User: The target is UPF0102 protein G4N92_00195 from Anaerolineae, or possibly one domain of it.

Its sequence is: MTKANKNLGKWGERQAAQYLIRAGIEIIEHNYYTPHGEIDLIGREEQQLIFFEVKTRTGSAFGNPEEAVTPKKKQHLINSALFYLQEHCENEPDWRIDVIAIKRKANQELEILWFKNAIEY

The starting design, a 67-residue minibinder, is: QSESFVRQQLQRLELFAASEGNASVKAKYLGNNRYVIGYRLKAAGKEETEEDEAEFEELIEEFAEAL

Here is the predicted structure of the unmutated complex.
């Protein structure tokens, strides 16, 4: 269904949030908009803030240019995180950027890949 | 420390996986405080084979290389 396909991204973000909570992450924000782009999820691991990019997968391999996190996208994520920190934190805490890839498979099967500290700055 | 957090997160995810049934969790350290944690939920009644496990490890490595 076309409507179901448009909702796949939202499903992926909800699954990522639930998964992260199960792993012990506190989720602070969903879909936080900045002048540099959207941050899909913001969470906290103890004292460290985490900015999450969530990708809902349709293929089995990485390396496809359209699905990669390009250097330009990496910079947009960094700038968006810095915007959040400036708006919400008086003193910059430890922070990082993680990437989550989620693939819904048939028969309620699911794959989630969580790359901690995926984007260096 | 990041390693201790990863171990705690794996433990929590393994407990969740046990409550869900056919799930598996793996982690791979990539250096420089970078990790990939993989979670895979299989259909009820389906068991993970050696080929499934090898494919999962390969998927984690491909994901790490893509970033």
């Amino acid at each position: 269904m076309t409507k179901a396909n448009k909702n796949l991204g939202k499903w992926g973000e909800r699954q990522a949030a639930q998964y992260l909570i199960r792993a012990g992450i506190e989720i602070i924000e969903h879909n936080y908009y900045t002048p540099h782009g959207e941050i899909d999820l913001i969470g906290r691991e103890e004292q460290q803030l985490i900015f999450f990019e969530v990708k809902t997968r349709t293929g089995s391999a990485f390396g496809n240019p359209e699905e990669a996190v390009t250097p330009k996208k990496k910079q947009h994520l960094i700038n968006s995180a810095l915007f959040y920190l400036q708006e919400h934190c008086e003193n910059e805490p430890d922070w990082r950027i993680d990437v989550i890839a989620i693939k819904r498979k048939a028969n309620q099967e699911l794959e989630i890949l969580w790359f901690k500290n995926a984007i260096e700055y | 420390q990041s390693e201790s957090f990863v171990r705690q997160q794996l433990q929590r995810l393994e407990l969740f996986a046990a409550s869900e049934g056919n799930a598996s969790v793996k982690a791979k350290y990539l250096g420089n405080n970078r990790y990939v944690i993989g979670y895979r939920l299989k259909a009820a009644g389906k068991e993970e084979t050696e080929e499934d496990e090898a494919e999962f490890e390969e998927l984690i490595e491909e994901f790490a290389e893509a970033l």

Where does it sit on the target?

Model: The binder's second strand pairs with the target's strand from L110 to K116. Its first helix lies against target Y19, R22 and A23, and its second helix and tail cover the opposite face of the sheet, around target L113 and F115. All structures and binding effects here are predictions, so they may be mistaken.

User: Call the best design so far the template, and make each mutant from it. What happens with R34A and Y39F in the binder?

Model: The pair is predicted to be neutral, so the template stays. A34 only grazes target F115 and N117, which the arginine rests against. F39 keeps the tyrosine's contacts with target Y19 and I112, including backbone pairing, so the hydroxyl appears dispensable.

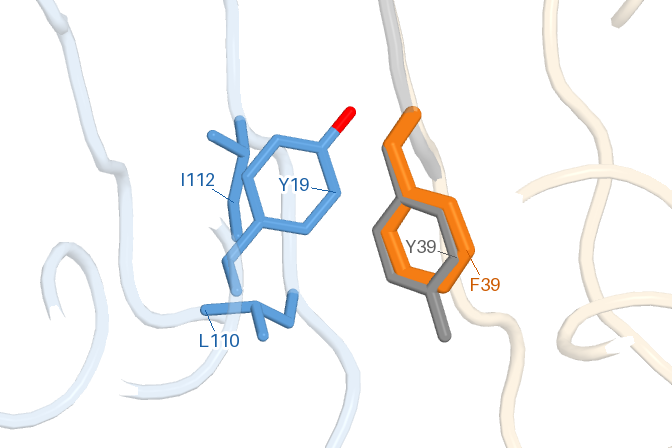
Y39F is shown near target Y19, L110 and I112, with the old side chain gray, the new one orange and target residues blue. The close-ups each come from a single predicted structure, whose polar contacts are dashed; the discussion ignores those that don't recur across predictions.

User: And E62S with A66V, in the binder's second helix?

Model: This mutant ranks level with the template and is set aside. Binder residue 62 hardly reaches the target as either glutamate or serine. Valine at 66 trades alanine's contact with target F62 for G63 and A68, apparently an even exchange.

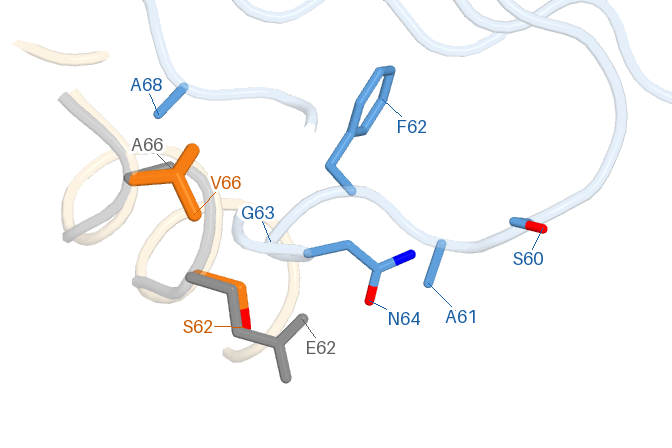
A66V and E62S are shown with target residues S60 to N64 and A68.

User: What about F5Y and Q9Y in the first helix?

Model: No change in affinity is expected, and neither is kept. Y5 loses the phenylalanine's contact with target E45 and E46. Y9 still hydrogen-bonds to target K116 but gives up the glutamine's contacts with A23, E45 and W114. New interactions elsewhere, including a salt bridge from binder E20 to target R22, may compensate.

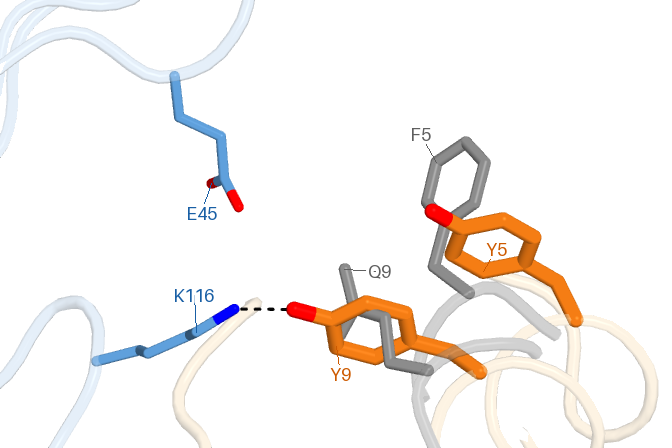
Q9Y and F5Y are shown near target E45 and K116, with the old binder laid onto the new pose.

User: How do L13Y and Y35L fare?

Model: They rank about the same as the template, which stands. Binder L13 nestles against target Y19, R22 and A23; the longer tyrosine keeps A23, reaches W114 and hydrogen-bonds to K116. On the binder's strand, L35 retains both side-chain contact and backbone pairing with target K116, so a ring seems unnecessary there.

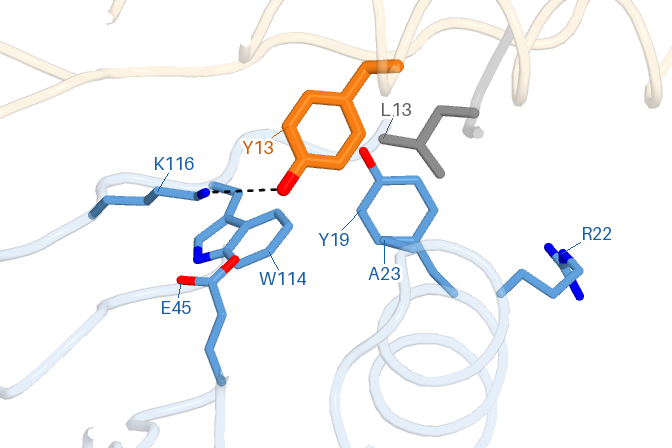
L13Y is shown with target Y19, R22, A23, E45, W114 and K116.

User: What do Q9F and L67V do?

Model: Their combined effect is predicted to be neutral, so they are dropped. F9 still lies on target A23 and W114 but cannot make the glutamine's hydrogen bonds to E45 and K116. At the binder's end, valine preserves leucine's hydrophobic contacts with target V69, V99 and F115, suggesting that a slightly smaller aliphatic group suffices.

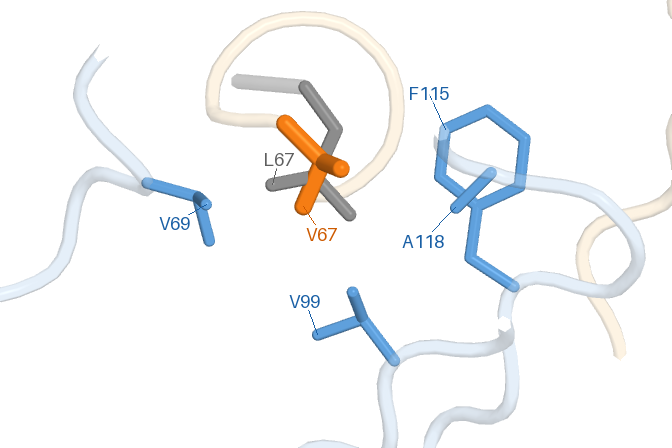
L67V is shown with target V69, V99, F115 and A118.

User: And L41Q with A43S?

Model: The mutant is expected to be an equally strong binder, leaving the template unchanged. Q41 keeps the backbone pairing with target L110 and adds a hydrogen bond, while S43 adds one to target E109. However, salt bridges from binder R40 to target E111 and binder K46 to target E109 disappear, perhaps cancelling the gains.

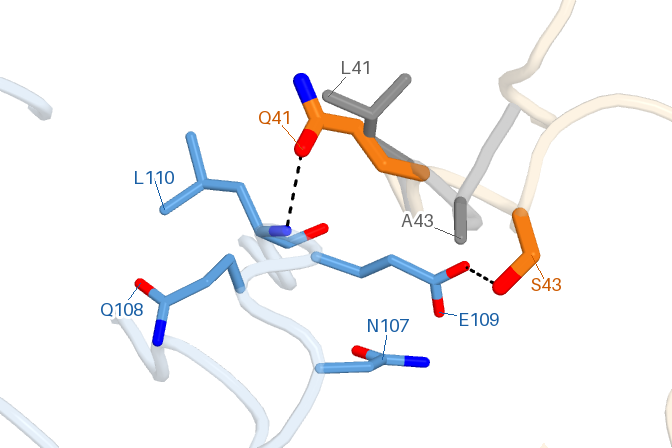
L41Q and A43S are shown beside target N107, Q108, E109 and L110.

User: What about F16Y and F63Q?

Model: This mutant outperforms in silico and becomes the template. Binder Y16 lies against target R22, as the phenylalanine does, and adds a hydrogen bond. Q63 retains target F62, L113 and F115 but gives up V99, A101 and W114. Elsewhere, the backbone of binder I37 gains a hydrogen bond to target Y19. Losing hydrophobic contact usually costs something, so the contacts explain this only partly, and neither swap can be credited alone.

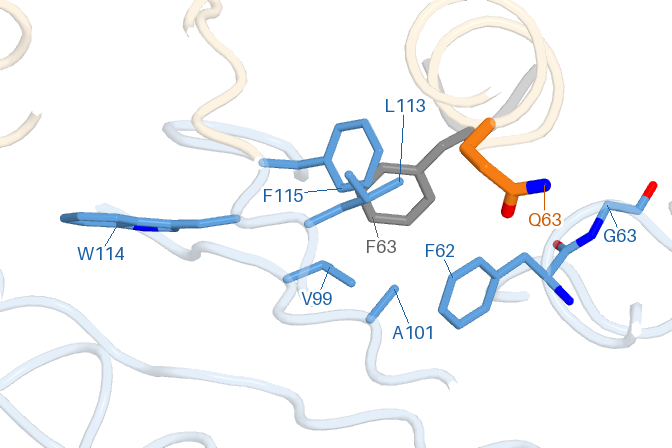
F63Q is shown with target F62, G63, V99, A101, L113, W114 and F115.

User: How do S19E and K42F compare?

Model: Together they are expected to enhance affinity, and both join the template. Binder S19 has no stable contact, whereas glutamate forms a salt bridge with the positively charged target R22. Binder residue 42 only brushes target E109 as either lysine or phenylalanine. The new bridge is a plausible cause, but binder R40 also regains its bridge to target E111, and the swaps are not separated.

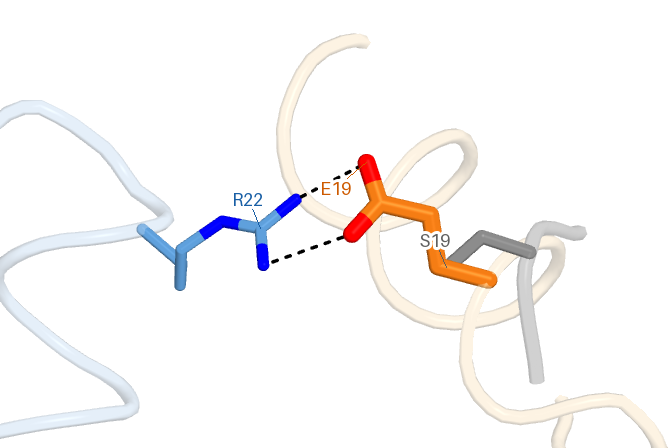
S19E is shown with target R22.

User: What happens with Y16F and Q63F?

Model: The mutant ranks lower, so Y16 and Q63 remain. Either ring at binder position 16 rests on target R22. F63 recovers target V99, A101 and W114 but loses the glutamine's hydrogen bond to the backbone of target F62, and binder I37 loses its bond to target Y19. This reversal supports the earlier pair and suggests that more hydrophobic contact is not automatically better here.

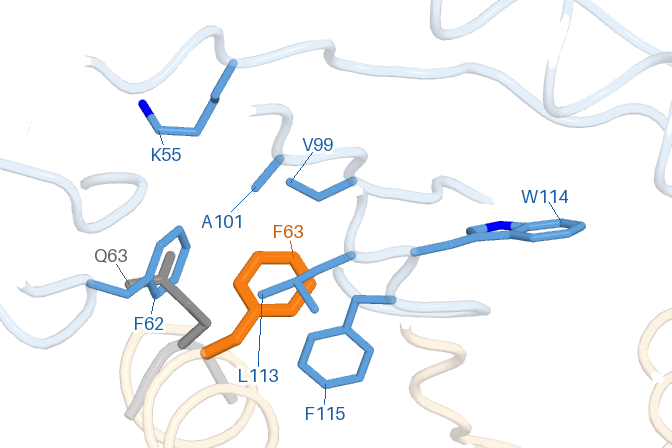
Q63F is shown with target K55, F62, V99, A101, L113, W114 and F115.

User: And R12D with Q63H?

Model: These are predicted to be deleterious and are discarded. Binder R12 lies across target A23 and G24, while the short aspartate scarcely reaches that helix. H63 keeps target L113 and F115 and meets E66, but loses both the contact and the backbone hydrogen bond with F62. Like phenylalanine, histidine may fit less well than flexible glutamine, though R12D could account for the drop.

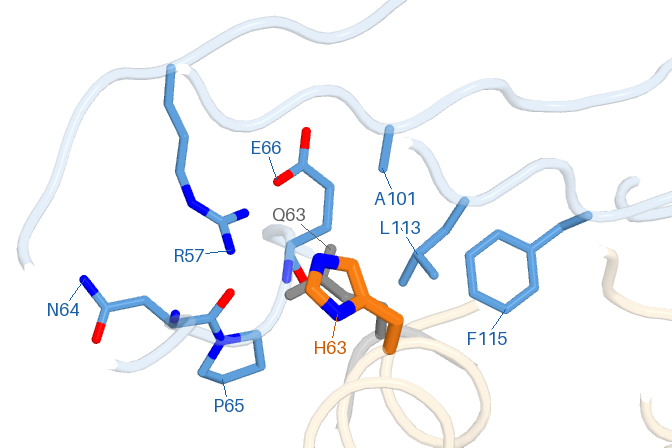
Q63H is shown with target R57, N64, P65, E66, A101, L113 and F115.

User: What do E47K and A66L do?

Model: They leave the ranking essentially unchanged and are not adopted. Binder residue 47 makes no lasting contact with either charge. L66 extends alanine's contact with target A68 to E67 and forms a backbone hydrogen bond with V69. Meanwhile binder Q63 stops resting on target F62, and binder L67 leaves target V69, which may offset that.

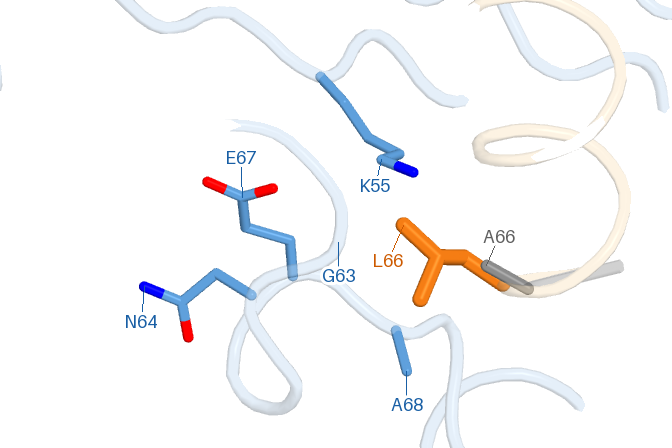
A66L is shown with target K55, G63, N64, E67 and A68.

User: How about Q9A and L67A?

Model: This is expected to be a much weaker binder, so the template holds. A9 keeps only target W114, losing A23 and the hydrogen bonds to E45 and K116. A67 lets go of the target entirely, leaving the V69, V99 and F115 patch, and binder L30, F56 and I60 lose contacts too. Since the Q9F and L67V pair is tolerated, lost bulk seems a likelier cause than Q9's lost hydrogen bonds, though either position could be responsible.

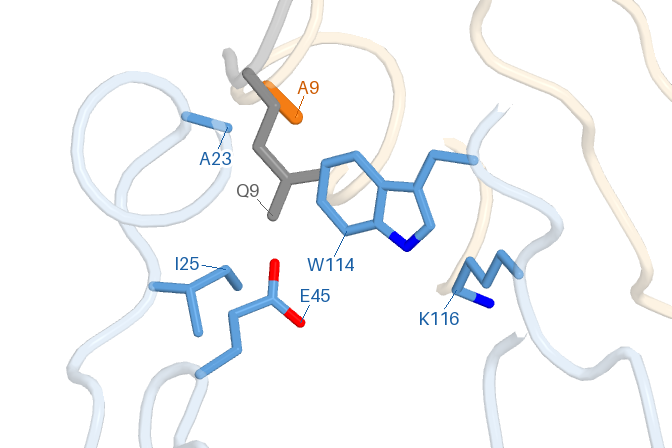
Q9A is shown with target A23, I25, E45, W114 and K116.

User: What about L30V and V36I, on the binder's strands?

Model: The mutant underperforms in silico and is not carried forward. Binder L30 touches target F115, but the shorter valine falls away. I36 keeps F115 yet loses the valine's contact with target L113. Binder F56 also leaves L113, and binder E19's salt bridge disappears. This hydrophobic cluster may depend on shape as well as chemistry.

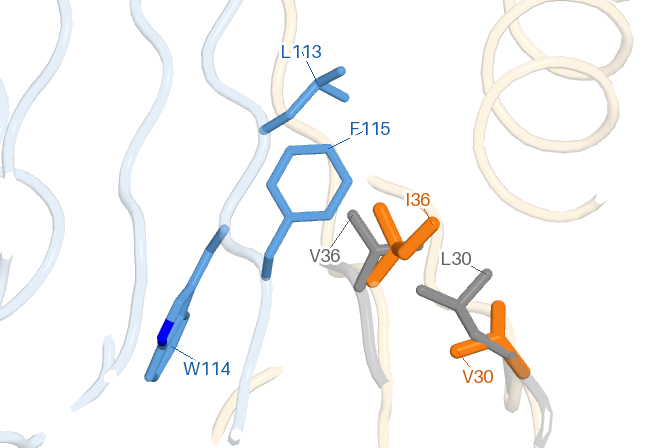
V36I and L30V are shown with target L113, W114 and F115.

User: And V36L with F56S?

Model: They are expected to reduce affinity, so the template stays. L36 touches target L113 and F115, just as valine does. Binder F56 covers target E111 and L113, whereas serine offers only a hydrogen bond to E111. Losing the ring is the more visible explanation, but both mutants that enlarge V36 rank lower, so crowding there remains possible.

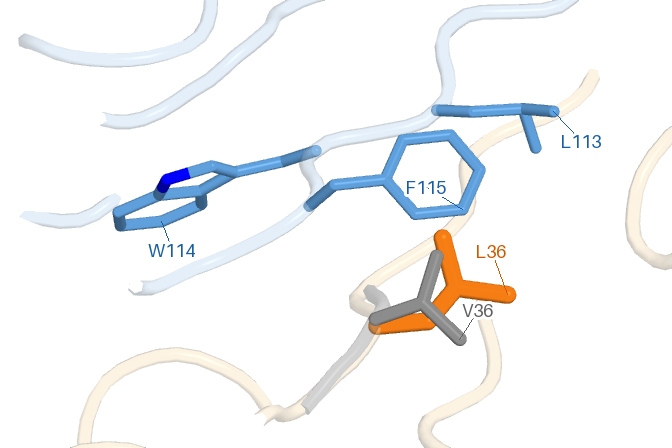
V36L is shown with target L113, W114 and F115.

User: How do L13V and Y39K fare?

Model: This mutant ranks far lower and is dropped. V13 merely grazes target Y19, where leucine spans Y19, R22 and A23. K39 keeps target Y19 and the backbone pairing with I112, but loses the ring's side-chain contacts with L110 and I112. Binder F5 and V6 lose their contacts as well. A loosened first helix, a charge beside hydrophobic residues, or both could be responsible.

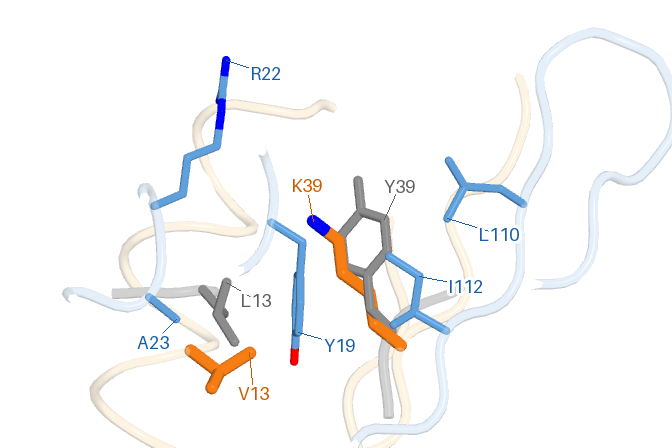
Y39K and L13V are shown with target Y19, R22, A23, L110 and I112.

User: What happens with Y39Q and L41K?

Model: The pair is predicted to be neutral, and the template is retained. Q39 loses side-chain contact with target L110 and I112, and K41 with L110, but both keep their backbone pairing. Binder E20 takes over from E19 in bridging to target R22. Because Q39 loses the same contacts as K39, the previous large drop probably reflects L13V or the lysine at 39 rather than the missing ring alone.

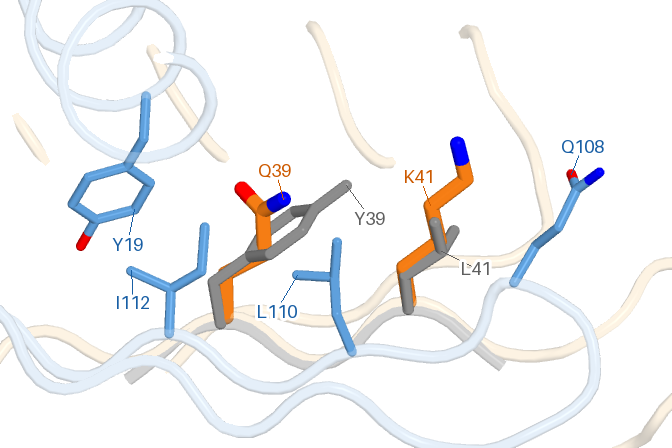
Y39Q and L41K are shown with target Y19, Q108, L110 and I112.

User: Which design is best overall?

Model: It is the template carrying F16Y, S19E, K42F and F63Q. It ranks far higher than the start, and its interface is predicted with confidence.

Its sequence is: QSESFVRQQLQRLELYAAEEGNASVKAKYLGNNRYVIGYRLFAAGKEETEEDEAEFEELIEEQAEAL

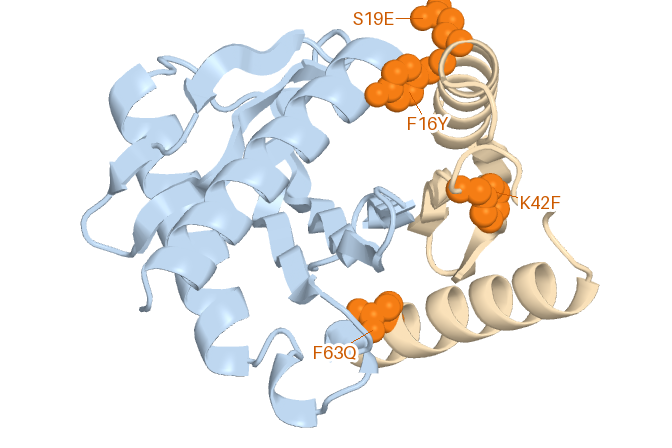
The final complex is shown with the target pale blue, the binder pale orange and side chains that differ from the start as orange spheres.

User: What does this target want from a binder?

Model: The predictions favor a strand whose backbone, at binder positions 35, 37, 39 and 41, pairs with target K116, W114, I112 and L110. Side chains at 35, 39 and 41 can vary somewhat.

Around target L113 and F115, they favor binder L30, V36 and F56, with leucine or valine at 67 reaching target V69 and V99. Glutamine at 63, able to hydrogen-bond to the target backbone, appears in the best designs. On the first helix, they favor substantial side chains at binder 9, 12 and 13, with tyrosine at 16 and glutamate at 19 facing target R22.

They argue against shrinking binder positions 9, 12, 13, 30, 56 or 67 too far, enlarging 36, or placing lysine at 39 or a ring at 63. Every swap comes with a partner, so these preferences for individual positions remain inferences.